# Nanobody design against a DUF7480 domain-containing protein

Target, a DUF7480 domain-containing protein from Enterobacterales: MHKFIIIPLVFLLSGCWHANDPRPVMVNADVSTNAGKLCVKAPDVSDDEYILYVDLFDYKEQKDIATIDFSANPVKLDEKNCLPSPDIQYEVNGKYAYRASTVLQKKQAKKINPHRRTIMATFFIKEVNGEKQAVDALNM

Starting nanobody, numbered sequentially along the chain: EVQLVESGGGLVQPGRSLTLSCAASGFTSGPFYMGWYRQAPGKQRELVAAIYFRETDYADSVKGRFTISRDNAKNSIYLQMNSLRPEDTALYYCAALDYLENKDYWGQGTQVTVSS

This is the structural model for those sequences.
Amino acid sequence: MHKFIIIPLVFLLSGCWHANDPRPVMVNADVSTNAGKLCVKAPDVSDDEYILYVDLFDYKEQKDIATIDFSANPVKLDEKNCLPSPDIQYEVNGKYAYRASTVLQKKQAKKINPHRRTIMATFFIKEVNGEKQAVDALNM
Amino acid sequence: EVQLVESGGGLVQPGRSLTLSCAASGFTSGPFYMGWYRQAPGKQRELVAAIYFRETDYADSVKGRFTISRDNAKNSIYLQMNSLRPEDTALYYCAALDYLENKDYWGQGTQVTVSS
């Protein structure tokens, strides 16, 4: 009993949030493809949540190869639909990370933290029956 | 390897100013979140100031006295601390969040002591 209490406390100290900490909440998202087009779906969407940026990182190139800036016209999140994604050609056997940076506008206006999420999917591109498919890299 | 190196701490009199610097290296995509935290003896670590994209956030206790800024060319953040008070005495840490790897990084800290 005492050993388990100590272990949880150590993990809390190394990674826990302070009250009113503005760091974004990091979440993993489902990723798939439909006819070569990337489909990322956000979990647990709030009704006032909007996308500010989308970035796509290429592990081979070691840089972001695409960025979409929505900050002037934020895109409302919808849990049922794929998030916006860059229109690029993926390489077979390529490894990529998709990242959507979001804001919960009501919490932001009230200065309640956290009011941001980072919705992330890391994936490989595989070719199956002549079609490119995204495969979740977290289980690889 | 990712590294955060703080500098600029020291002993200062109440009402004076001090500038902290944090140099970041080894980030592949760069951090989108960077901030200053502080911890006084026997207290929990608390946020001081943070910068996230084009936005800044401050603890209520430092608003109007402290200013966070970022220099992308030097890959550094700064904390300008004005009108320092004895209660600002703490070990000040630079922190960064690596969005690509979902991982926090922390510096070793720089001591600020505000005393007569």

All structures and outcomes here are computed predictions that have not been tested experimentally.

1. What does R54S do in the binder's CDR2, where the arginine only grazes target Y53, D69 and S71? Predicted binding is about the same, so the starting design remains the template, the design on which the next trial builds. Serine makes no lasting contact, while binder Q44 gains target W17 and binder Y99 loses target R99. The arginine probably contributes little here.

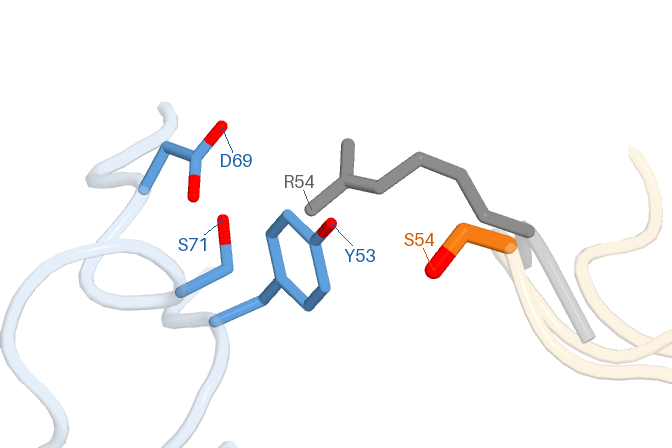
R54S beside target Y53, D69 and S71, with the old side chain gray, the new one orange and target residues blue. The close-ups each come from a single predicted structure, whose polar contacts are dashed; the text goes by what most predictions agree on, which may be fewer bonds.

2. In CDR3, L97 rests on target P24 and M26, L100 lies against target F57, and E101 has no regular partner. How do L97D, L100D and E101A fare together? Expected affinity hardly moves, and the template is unchanged. In a shifted pose, D97 forms a salt bridge with target R23, A101 meets target M26, and D100 skims target L138. Binder T28 and S29 leave target F57, so gains and losses may cancel.

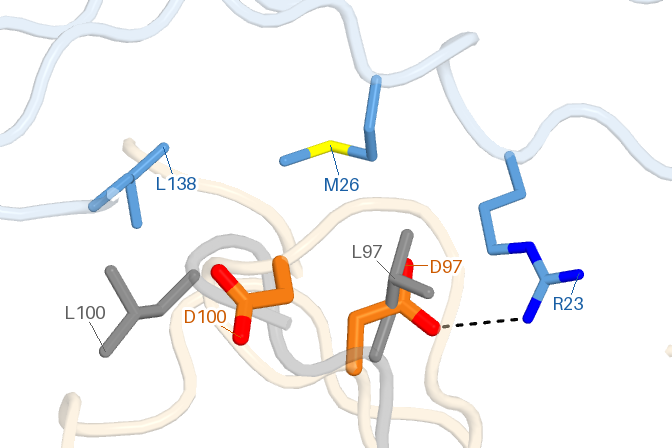
L100D and L97D near target R23, M26 and L138, with the old binder overlaid on the new pose.

3. What follows from T28L, Y52K and E55Q? In CDR1, T28 touches target F57 and Q62. In CDR2, Y52 lies against target P24 and R116, while E55 pairs with that arginine and hydrogen-bonds to target Q108. Predicted binding is far weaker, and the template stays. The variant has no reliable pose from which to read contacts. Removing an acid and adding a lysine beside target R116 is plausibly unfavorable, though no replacement is tested alone.

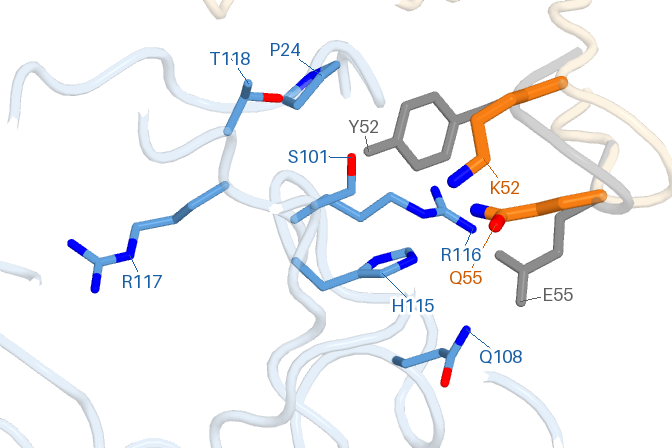
Y52K and E55Q overlaid on the template's pose, near target P24, Q108 and R116.

4. Binder G30 has no steady partner, while Y33 sits against target P22, R23 and P24. Do the CDR1 replacements G30K and Y33W help or hurt? They are expected to enhance affinity, and both enter the template. K30 also lacks a steady partner, W33 touches the same loop residues, and binder F53 loses target S101. The larger ring may cover the proline-rich loop better, but its effect cannot be separated from the lysine's.

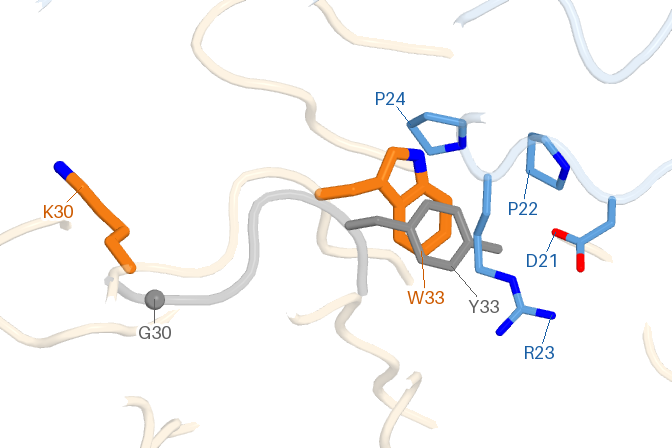
Y33W and G30K with target D21, P22, R23 and P24.

5. How does the binder respond to Y52H, E55M and N102I? Y52 now contacts target P24 and R116 and hydrogen-bonds to target S101. E55 brushes target L52 and R116, and N102 in CDR3 rests on target M26. The combination is expected to hurt and is dropped. Its placement is too uncertain to assign contacts, although losing the negative charge near target R116 is one possible cause.

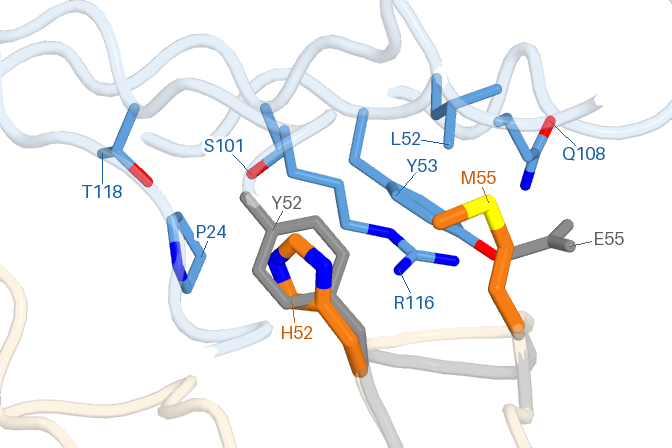
Y52H and E55M overlaid on the template's pose, near target P24, L52, S101 and R116.

6. S29 in CDR1 touches target F57 and hydrogen-bonds to target D64. What does S29P change? Predicted binding stays level, and the template keeps serine. Proline holds the contact with target F57 but lacks the hydrogen bond, while binder D57 gains a salt bridge to target R116. The serine's bond therefore seems dispensable or easily offset.

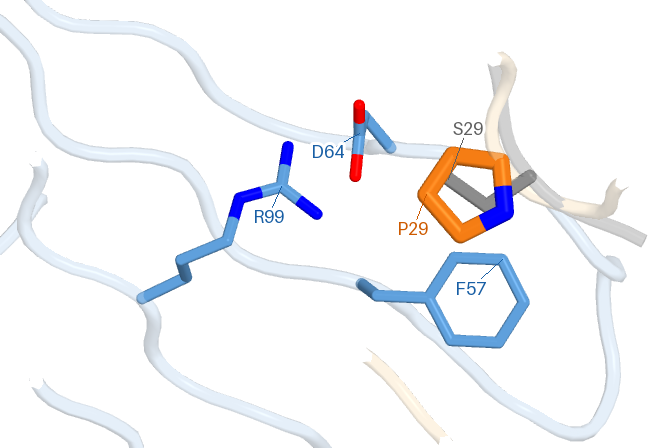
S29P with target F57, D64 and R99.

7. Suppose K30G and W33Y restore the starting residues while Y52F removes a hydroxyl. K30 has no steady partner, W33 covers target P22 to P24, and Y52 touches target P24 and R116 and hydrogen-bonds to target S101. What results? Predicted binding is weaker, so the template stands. G30 remains free, Y33 holds the loop and adds target W17, and F52 keeps target P24 and R116 but loses S101. Undoing trial 4 could explain the decline without any role for the hydroxyl.

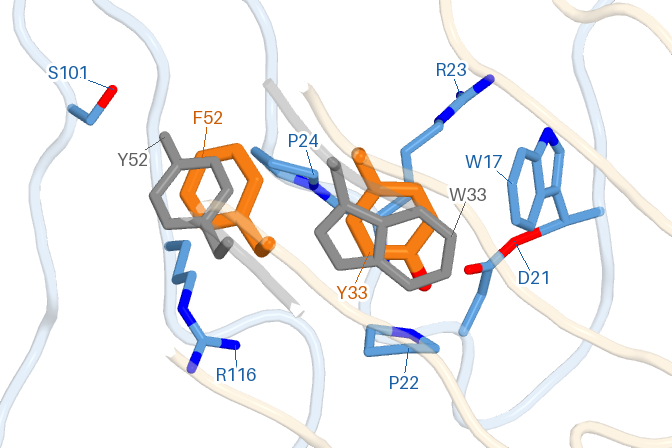
Y52F and W33Y among target W17, P22, R23, P24, S101 and R116.

8. F32 in CDR1 makes only glancing contact with target R99. What happens with F32S? Expected affinity is essentially unchanged, and the replacement is not kept. Serine grazes the same arginine, and binder F53 regains target S101. The ring at binder position 32 appears to add little.

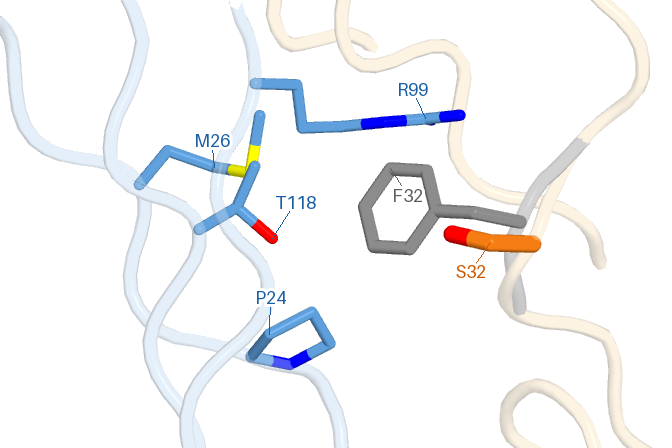
F32S near target P24, M26, R99 and T118.

9. What is the effect of S29W, R54L and L97E, one in each CDR? S29 contacts target F57 and D64, R54 now has a salt bridge to target D69, and L97 leans on target P24. The set is expected to reduce affinity and is left out. W29 retains only target F57, L54 skims target D69 and S71, and E97 scarcely reaches target M26. Lost polar bonds or a charge on a nonpolar patch could each be responsible.

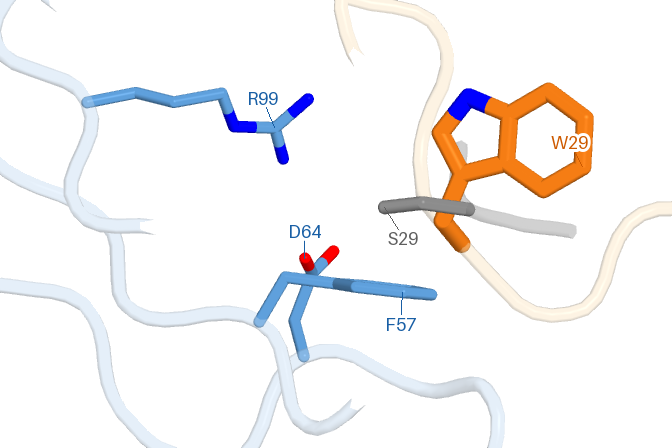
S29W beside target F57, D64 and R99.

10. S29 contacts target F57 and D64, F32 grazes target R99, and Y52 sits among target P24, S101 and R116. How do S29P, F32S and Y52N behave in combination? Predicted binding is stronger, and all three join the template. P29 lies against target F57 and Y59, while S32 and N52 touch the target only lightly. Binder K30 gains a backbone hydrogen bond to target R99, and binder F53 and R54 settle against target S101 and Y53, respectively, although binder W33, Y99 and L100 lose some packing. Since S29P and F32S are each neutral alone, the gain probably involves Y52N or an interplay of the replacements, with smaller side chains perhaps letting CDR1 and CDR2 sit closer to the target.

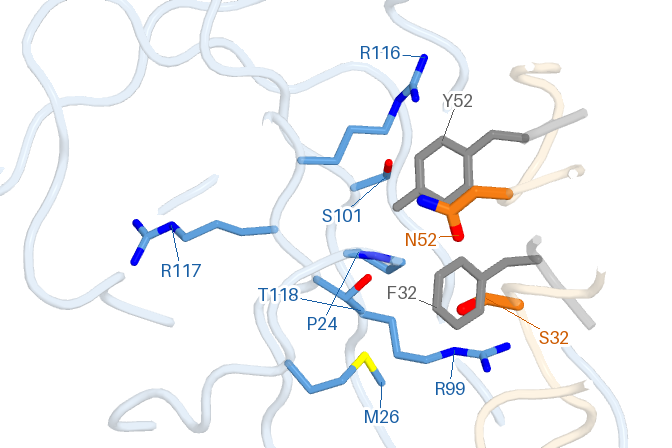
Y52N and F32S with target P24, R99, S101, R116 and T118.

11. Binder R54 now lies on target Y53 and forms a salt bridge with target D69. What comes of removing its side chain with R54G? The replacement is expected to help, and the template takes it up. The glycine backbone hydrogen-bonds to target Y53. Serine here is neutral in the starting design, so the benefit may depend on glycine's backbone freedom, on the surrounding replacements, or on both.

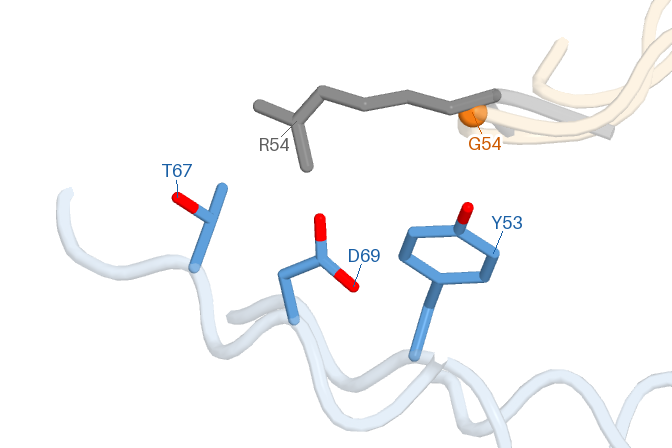
R54G near target Y53, T67 and D69.

12. What do S32T and Y99I do, given that binder S32 brushes target R99 and binder Y99, in CDR3, rests on target M120? They leave predicted binding much as it is, and neither is adopted. T32 sits more firmly on target R99, and I99 reaches target M26, R99 and M120, but binder T28 loses target F57. Extra contacts evidently need not raise predicted affinity.

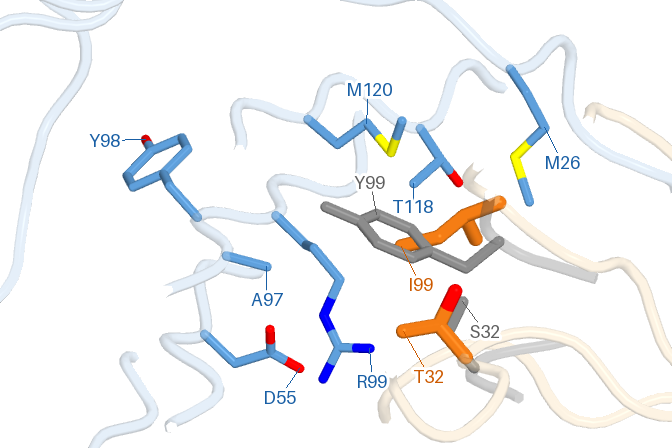
Y99I and S32T among target M26, R99, T118 and M120.

13. Binder W33 covers target R23 and P24, F53 in CDR2 nestles among target Y53, R99, S101 and T118, and E55 touches target Y53 while pairing with target R116. How do W33V, F53L and E55M fare? They are expected to reduce affinity sharply, and the template is retained. No dependable pose emerges. Losing both broad aromatic surfaces and a salt bridge probably removes much of the interface, though each one's share is unknown.

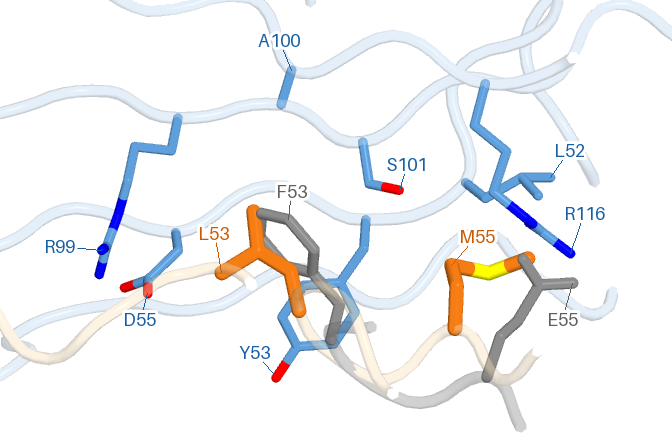
F53L and E55M with target Y53, R99, S101 and R116.

14. What about K30R, F53S and E55D? K30 bonds to target R99 through its backbone, F53 contacts target Y53, R99, S101 and T118, and E55 meets target Y53 and R116. Predicted binding weakens, so none is carried forward. R30 keeps the backbone bond and adds a salt bridge to target D64, while binder D55 still pairs with target R116. S53 touches target Y53 and hydrogen-bonds to target D55 and S101. These new polar bonds may fail to repay the lost aromatic packing, though F53S is not isolated.

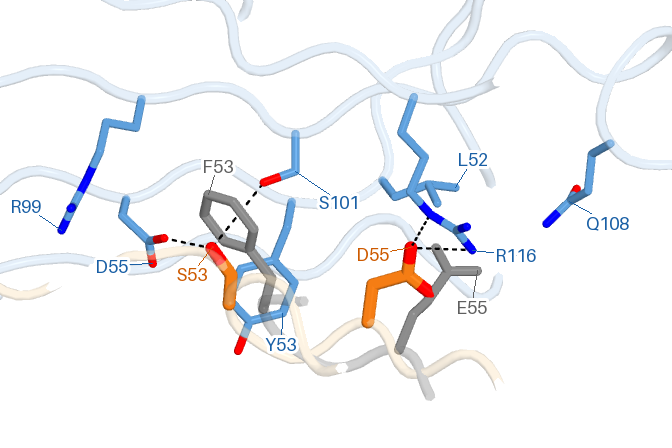
F53S and E55D near target L52, Y53, D55, S101 and R116.

15. The backbone of binder G54 bonds to target Y53, and L97 rests on target P24 and M26. Where do G54I and L97V lead? Predicted binding is much weaker, leaving the template as it is. I54 touches target L52 and Y53 without the backbone bond, and V97 contacts target R23 and M26. Binder F53 loses target S101 and T118, and binder E55 loses target Y53. This suggests that the branched isoleucine displaces its CDR2 neighbors, though the valine may contribute too.

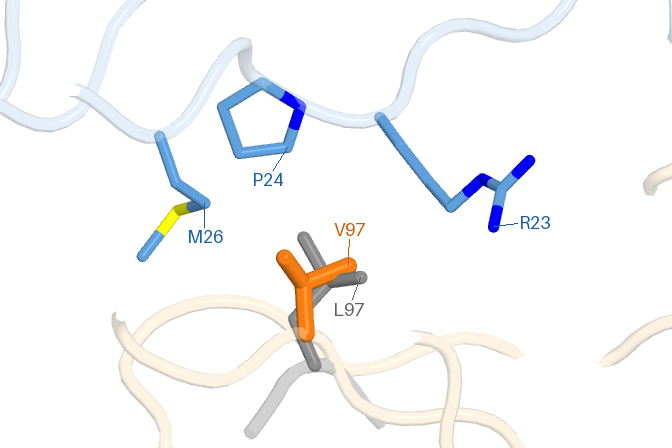
L97V beside target R23, P24 and M26.

16. How do D57I and L97Q compare with the template, in which D57 of CDR2 skims target P22 and R116 and L97 lies on target P24 and M26? The pair is expected to hurt and is set aside. I57 only grazes target R116, while Q97 touches target M26 and hydrogen-bonds to the backbone of target P24. Contacts are also gained elsewhere, so they do not readily explain the result. Losing an acid near the arginine or a leucine on the nonpolar patch may matter.

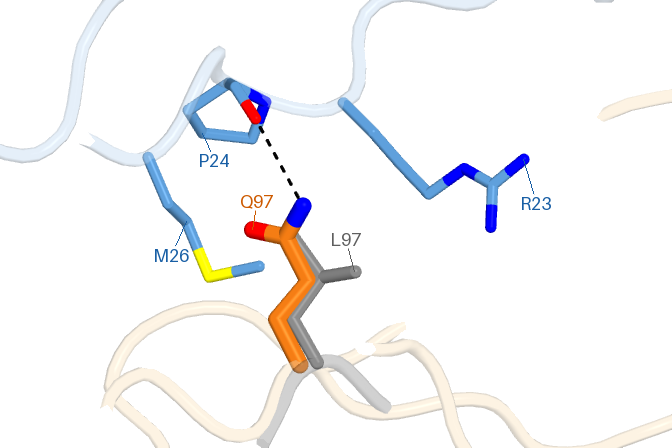
L97Q beside target R23, P24 and M26.

The best design overall is the template from trial 11: EVQLVESGGGLVQPGRSLTLSCAASGFTPKPSWMGWYRQAPGKQRELVAAINFGETDYADSVKGRFTISRDNAKNSIYLQMNSLRPEDTALYYCAALDYLENKDYWGQGTQVTVSS

It carries S29P, G30K, F32S, Y33W, Y52N and R54G. Its predicted binding is far stronger than the starting design's, and its interface is modelled with moderate confidence.

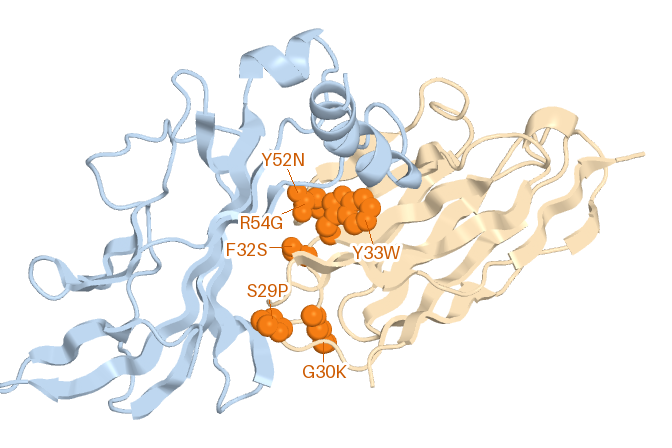
The whole final complex, with the target pale blue, the binder pale orange and side chains that differ from the start as orange spheres.

Against this target, the predictions favor aromatic binder residues at two sites: W33 on the loop at target R23 and P24, and F53 on the strands bearing target Y53, R99, S101 and T118. Next to F53 they favor glycine at 54, the only gain traced to a single replacement, and an acid at 55 facing target R116. Compact N52 and S32 are favored in combination with P29, which joins T28 against target F57 and Y59 while the K30 backbone bonds to target R99.

The modelled interface also keeps nonpolar L97 on target P24 and M26, Y99 on target M120, N102 on target M26 and acidic D104 paired with target R23. Framework Y37 and L47 meet target D21 and P22, respectively, and are never varied. The predictions argue against shrinking the binder's rings at 33 and 53, removing the acid at 55, or placing lysine or histidine at 52 or a bulky aliphatic side chain at 54, though each of these cautions rests on trials with several replacements.